Target, the potassium transporter TrkA from Actinomycetota: MHIDRTTVPGSGTLHHIVTRGGIRLAVLVGRDGDRQVFVYDDAKDEPATEVLLAPDEADGLAEILHSRPIADRVRTLERRVDALIGERGS

Starting minibinder: GKSMKELFEEIFELAAKLYENALNGKPYDEELQDEIFSKYDELKKQYGGKSISTPFFVMAVTFVRAVKKGEDKDRLKRRLDLILRYVKEAQ

Co-folded model of the target and the binder:
């Protein structure tokens, strides 16, 4: 998978993605936390489909895409807690 | 403030200038890019909820990056023509 990023100060970051299957996507990560996903037809430069996701909808989709056992999800939470605590364990 | 069509027109004019500089072999103009991105921020602030404004924004940002990367001029023209179509359809 190839990812190319363009940051627009004050607005957000546009990610251009090419999957191994050759599917072209763009993901706009807005400064306000919204996510917009664009799917391109074949060789066309105009996006064919747009999906607008509120922050909670994007989180829900991300959880579905994480096809991992509960142990892996718990380990992810533990890393997040460690990050919030910082150097407390030193 | 400015209408959505007026912002689309301003962005298109700046994009066209970036394209013409590329055609004339001029170095990539970072100041022109910054001006375009300032207009993108204004567009998103005022019209971020409009269905047409987001595809326009994505195409416009993609165009600027394509110029910077030295993409083929025929493809750059096609991208610019798509942007112009959105300008014509804007209200």
């Amino acid at each position: 998978m190839h990812i190319d990023r363009t940051t627009v100060p004050g607005s957000g970051t546009l990610h251009h993605i090419v999957t191994r299957g050759g599917i072209r996507l763009a993901v706009l990560v807005g400064r306000d936390g919204d996510r917009q996903v664009f799917v391109y037809d074949d060789a066309k430069d105009e996006p064919a489909t747009e999906v607008l996701l509120a922050p909670d909808e994007a989180d829900g989709l991300a959880e579905i895409l994480h096809s991992r056992p509960i142990a892996d999800r718990v380990r992810t939470l533990e890393r997040r807690v460690d990050a919030l605590i910082g150097e407390r364990g030193s | 403030g400015k209408s959505m069509k007026e912002l689309f027109e301003e962005i298109f004019e700046l994009a066209a200038k970036l394209y013409e500089n590329a055609l004339n072999g001029k170095p990539y103009d970072e100041e022109l890019q910054d001006e375009i991105f300032s207009k993108y921020d204004e567009l998103k602030k005022q019209y971020g909820g409009k269905s047409i404004s987001t595809p326009f924004f994505v195409m416009a940002v993609t165009f600027v990056r394509a110029v910077k990367k030295g993409e083929d001029k025929d493809r750059l023209k096609r991208r610019l023509d798509l942007i112009l179509r959105y300008v014509k359809e804007a209200q």

All structures and outcomes here are computed predictions, and none has been confirmed by experiment.

Step 1. Binder P55, in helix 3, rests against target E50. Can I order P55K without expecting to lose binding?

Result: Yes, predicted binding improves, and P55K enters the working design. K55 only grazes target P47, A48 and E50, but binder S51 gains a hydrogen bond to E50. A positive charge probably suits this acidic neighborhood.

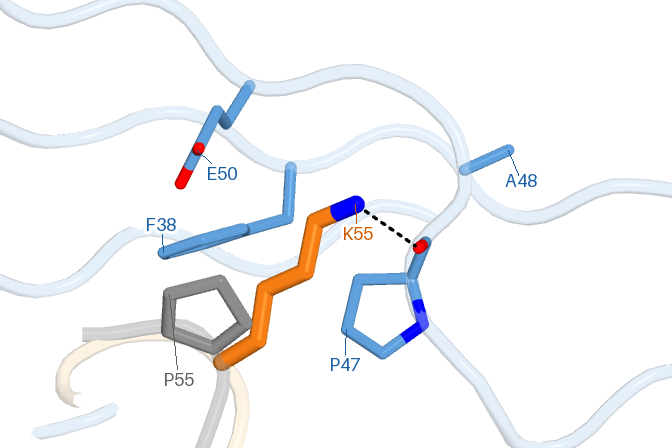
P55K near target P47, A48 and E50, with the old side chain gray, the new one orange and target residues blue. Only one of the repeated predictions is pictured each time, with dashes for its possible hydrogen bonds; only those that persist from model to model count as bonds in the text.

Step 2. Binder M59 lies against target E46 and P47, while binder T62 hydrogen-bonds to target H16. True or false: M59W/T62L strengthens predicted binding.

Result: False; it gets far weaker. The binder can no longer be placed reliably. Added bulk or the missing hydroxyl could be responsible.

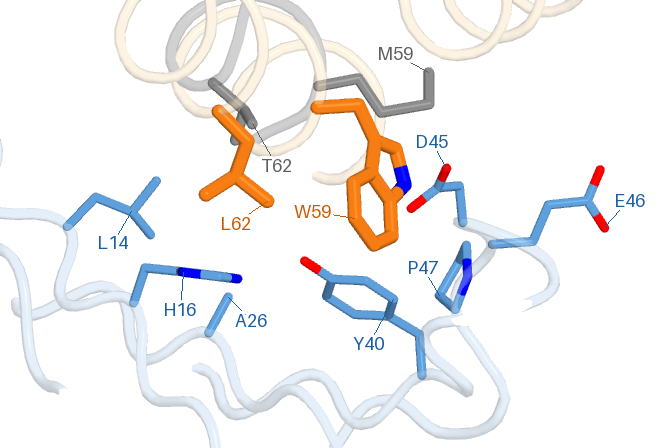
M59W/T62L with target H16, E46 and P47.

Step 3. Binder Y86, in helix 4, touches and hydrogen-bonds to target E46. With Y86Q, is modelled binding tightened or loosened?

Result: Loosened, by the look of the prediction. Q86 hardly reaches E46, and binder R79 and L82 lose packing against target D45 and E46. A new salt bridge from binder K55 to E46 apparently cannot compensate.

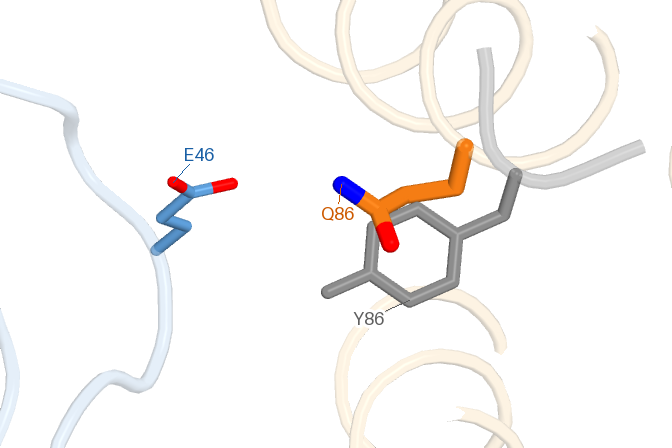
Y86Q beside target E46.

Step 4. Binder M59 sits against the target loop at E46 and P47. Can I order M59Y alone and expect to keep binding?

Result: No, predicted binding drops sharply. No trustworthy bound arrangement emerges, again suggesting that a large aromatic ring cannot replace flexible methionine here.

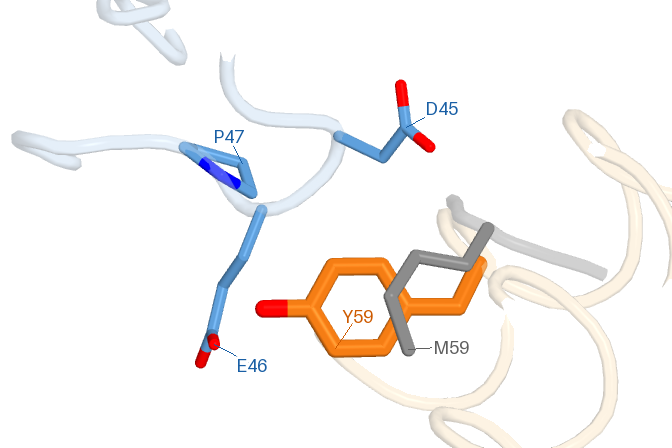
M59Y with target D45, E46 and P47.

Step 5. Binder R85, in helix 4, forms a salt bridge with target E46. True or false: R85N strengthens computed binding.

Result: False; it is essentially unchanged, and R85 stays. N85 makes no lasting target contact, so the bridge seems dispensable.

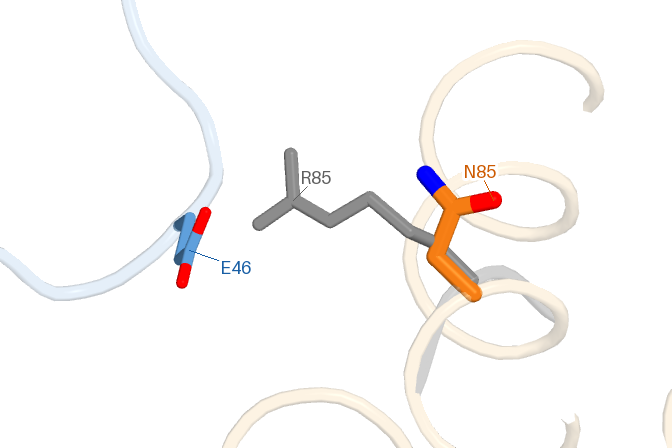
R85N near target E46.

Step 6. Binder T54 touches target Q36 and F38. Binder R75 pairs with target D45 but lies near the target's positive R24. Does T54A/R75E tighten or loosen predicted binding?

Result: It appears to loosen it. A54 keeps only F38, and E75 puts a negative charge beside D45. Repulsion and reduced packing are both plausible causes.

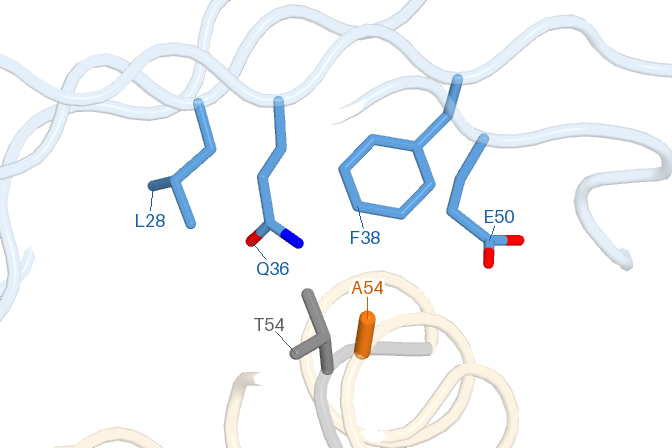
T54A with target Q36 and F38.

Step 7. Binder T54, in helix 3, faces the target strands at Q36 and F38. Can I order T54R without worrying about a predicted loss?

Result: Yes, modelled binding improves greatly, and T54R joins the working design. R54 lies against target Q36 and L52 and forms a salt bridge with E50, while binder K44 gains a hydrogen bond to the target's S11 backbone. Arginine likely supplies both reach and complementary charge.

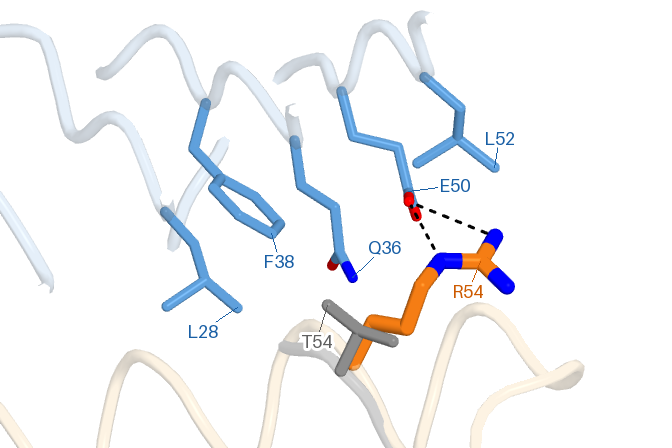
T54R with target Q36, F38, E50 and L52.

Step 8. Binder R65, in helix 3, makes a salt bridge with target D4. True or false: R65Q strengthens predicted binding.

Result: False; it stays about level, so R65 remains. Q65 hydrogen-bonds to target T6 and the R5 backbone, perhaps offsetting the lost bridge.

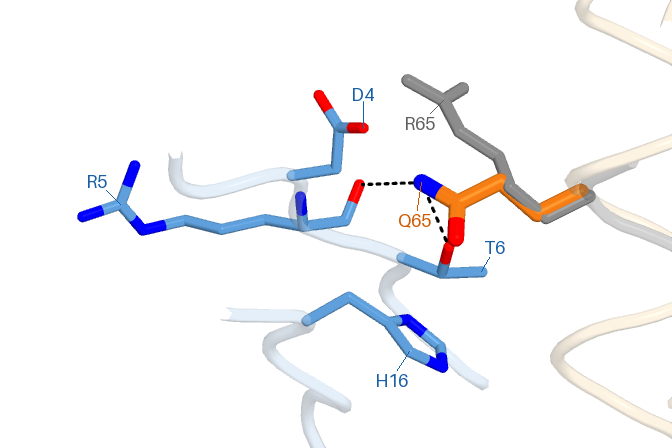
R65Q with target D4, R5 and T6.

Step 9. Binder Y86 still contacts and hydrogen-bonds to target E46. With R54 now in the binder, does Y86Q tighten or loosen modelled binding?

Result: It loosens it greatly. Q86 has no stable target contact, binder L82 leaves E46, and binder S51 and K55 lose hydrogen bonds to target E50 and P47, respectively. Tyrosine may help seat this whole stretch of the target.

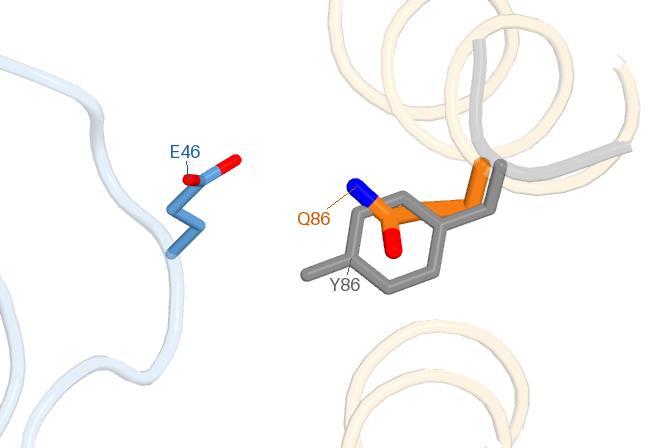
Y86Q and target E46.

Step 10. Binder V58 nestles against target L14 and F38, and binder Y86 engages target E46. Can I order V58L/Y86K without expecting weaker binding?

Result: No, a large drop is predicted. L58 additionally reaches target A26 and P47, and K86 forms a salt bridge with E46, but binder V61 and L82 lose packing against target T6 and E46. Crowding, loss of the ring or both may be to blame.

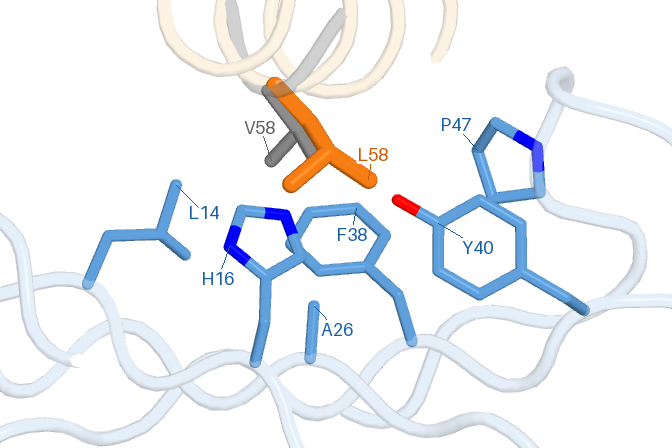
V58L among target L14, A26, F38 and P47.

Step 11. In helix 3, binder V58 meets target L14 and F38, and binder T62 hydrogen-bonds to target H16. True or false: V58F/T62A strengthens computed binding.

Result: False; it becomes much weaker. F58 spreads onto target H16, A26, Y40 and P47, while A62 only brushes H16 and loses the hydrogen bond. The ring may wedge the helix out of position, though the two mutations' effects cannot be separated.

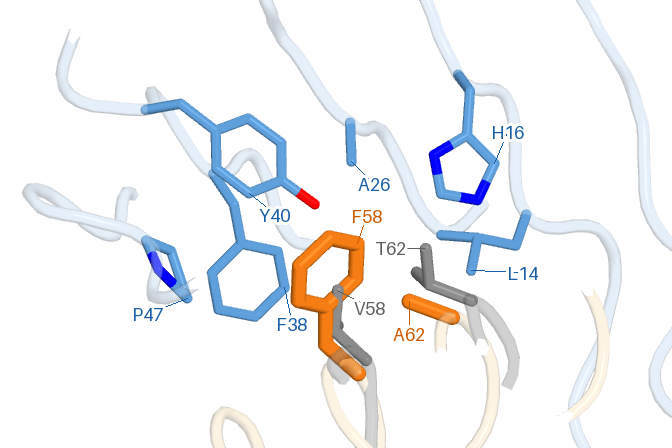
V58F/T62A with target L14, H16, F38 and Y40.

Step 12. Binder K44 hydrogen-bonds to the target's S11 backbone, and binder F57 covers target V8, S11 and L28. With K44N/F57Q, is predicted binding tightened or loosened?

Result: Loosened, going by the model. Neither new residue keeps a steady hold on the target, although binder D41 gains a hydrogen bond to S11. Uncovering the hydrophobic V8 and L28 may account for part of the cost.

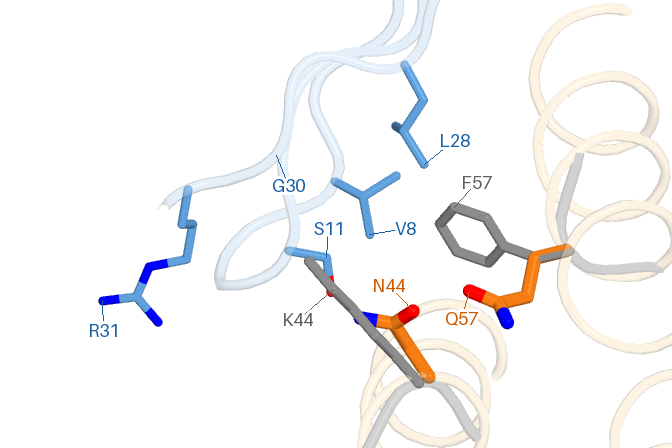
K44N/F57Q with target V8, S11 and L28.

Step 13. Binder F12, in helix 1, has no persistent target contact. Can I order F12Y and expect binding to survive?

Result: Yes, binding is predicted to hold steady, though the mutation is not carried forward. Y12 also lies away from the target, which probably explains the indifference.

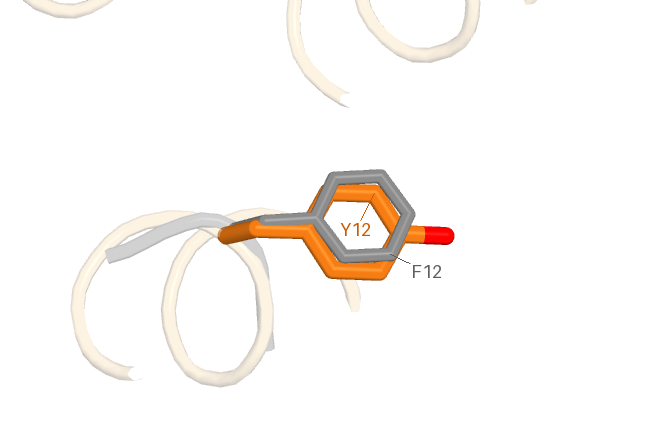
F12Y, with no target residue near enough to draw.

Step 14. Binder R65 pairs with the charge of target D4. True or false: R65H strengthens modelled binding.

Result: False; it hardly moves, and the working design keeps R65. H65 touches and hydrogen-bonds to target D4 and T6. As with glutamine, new polar contacts seem to stand in for the salt bridge.

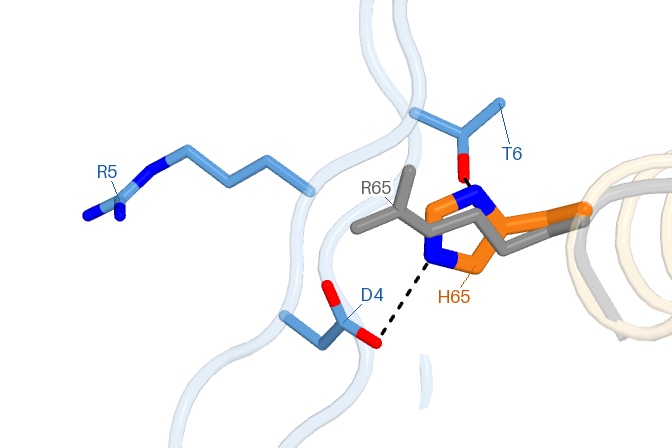
R65H with target D4, R5 and T6.

Step 15. Binder R85 bridges to target E46. With the charge reversal R85D, is predicted binding tightened or loosened?

Result: Seemingly neither, so R85 is retained. Like asparagine, D85 makes no regular contact with the target, and it may be too short to feel much repulsion from E46.

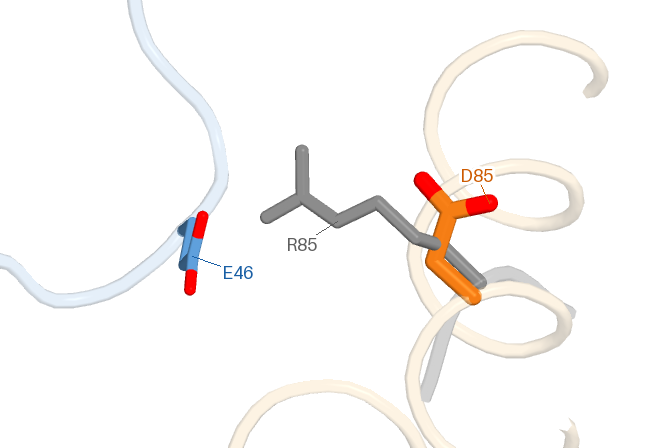
R85D near target E46.

Step 16. Binder Y40, in helix 2, leans on target V8, while binder S53, in helix 3, has no consistent target contact. Can I order Y40V/S53A without expecting to lose binding?

Result: Yes, computed binding improves, and both mutations are kept. V40 only skims V8, and A53 stays uninvolved. Binder D41 gains hydrogen bonds to target S11, and binder K44 trades its S11 backbone bond for packing against target L28. Helix 2 may settle differently, but the contacts do not show which mutation helps.

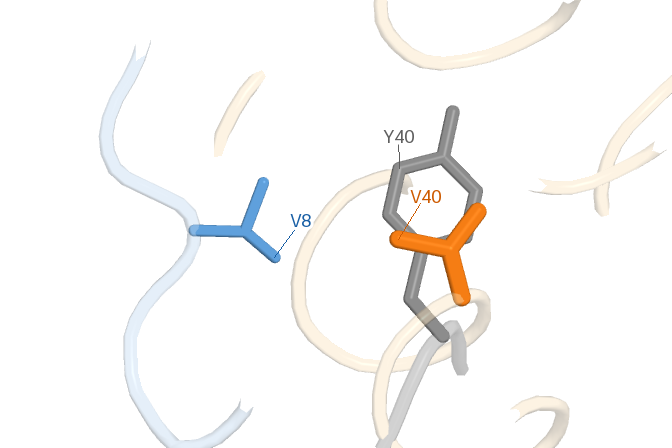
Y40V beside target V8.

The best design in the series carries Y40V/S53A/T54R/P55K and is predicted to bind far better than the start, with a confidently modelled interface.

Its sequence: GKSMKELFEEIFELAAKLYENALNGKPYDEELQDEIFSKVDELKKQYGGKSIARKFFVMAVTFVRAVKKGEDKDRLKRRLDLILRYVKEAQ

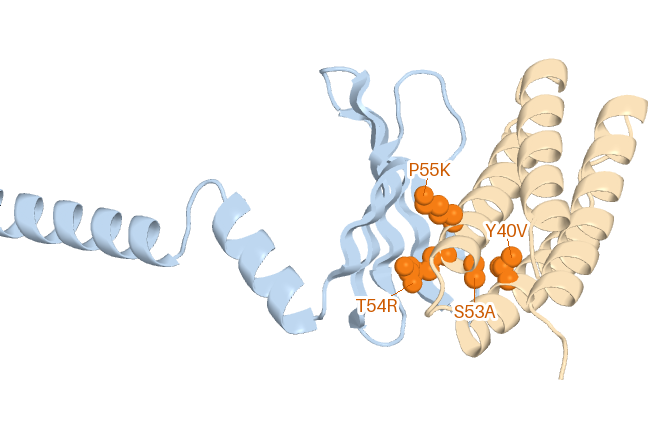
The whole final complex, with the target pale blue, the binder pale orange and side chains that differ from the start as orange spheres.

The predictions favor a binder that lays helix 3 across the target's strands and brings positive charge toward target E50. Binder R54 and K55 have the clearest support, since each helps as a single mutation. Against the target loop at E46 and P47, the favored binder residues are flexible M59 and aromatic, hydrogen-bonding Y86.

Paired mutations give less certain support for compact V58 against target L14 and F38, the T62 hydroxyl at target H16, hydrophobic F57 over target V8 and L28, K44 near target S11, positive R75 by target D45, and V40 together with A53. Binder positions 65 and 85 tolerate the polar replacements tried, and position 12 accepts tyrosine.

The predictions argue against large aromatics at binder position 59, against giving up Y86 and, more tentatively, against extra bulk at 58 or negative charge at 75, even where a replacement touches more of the target.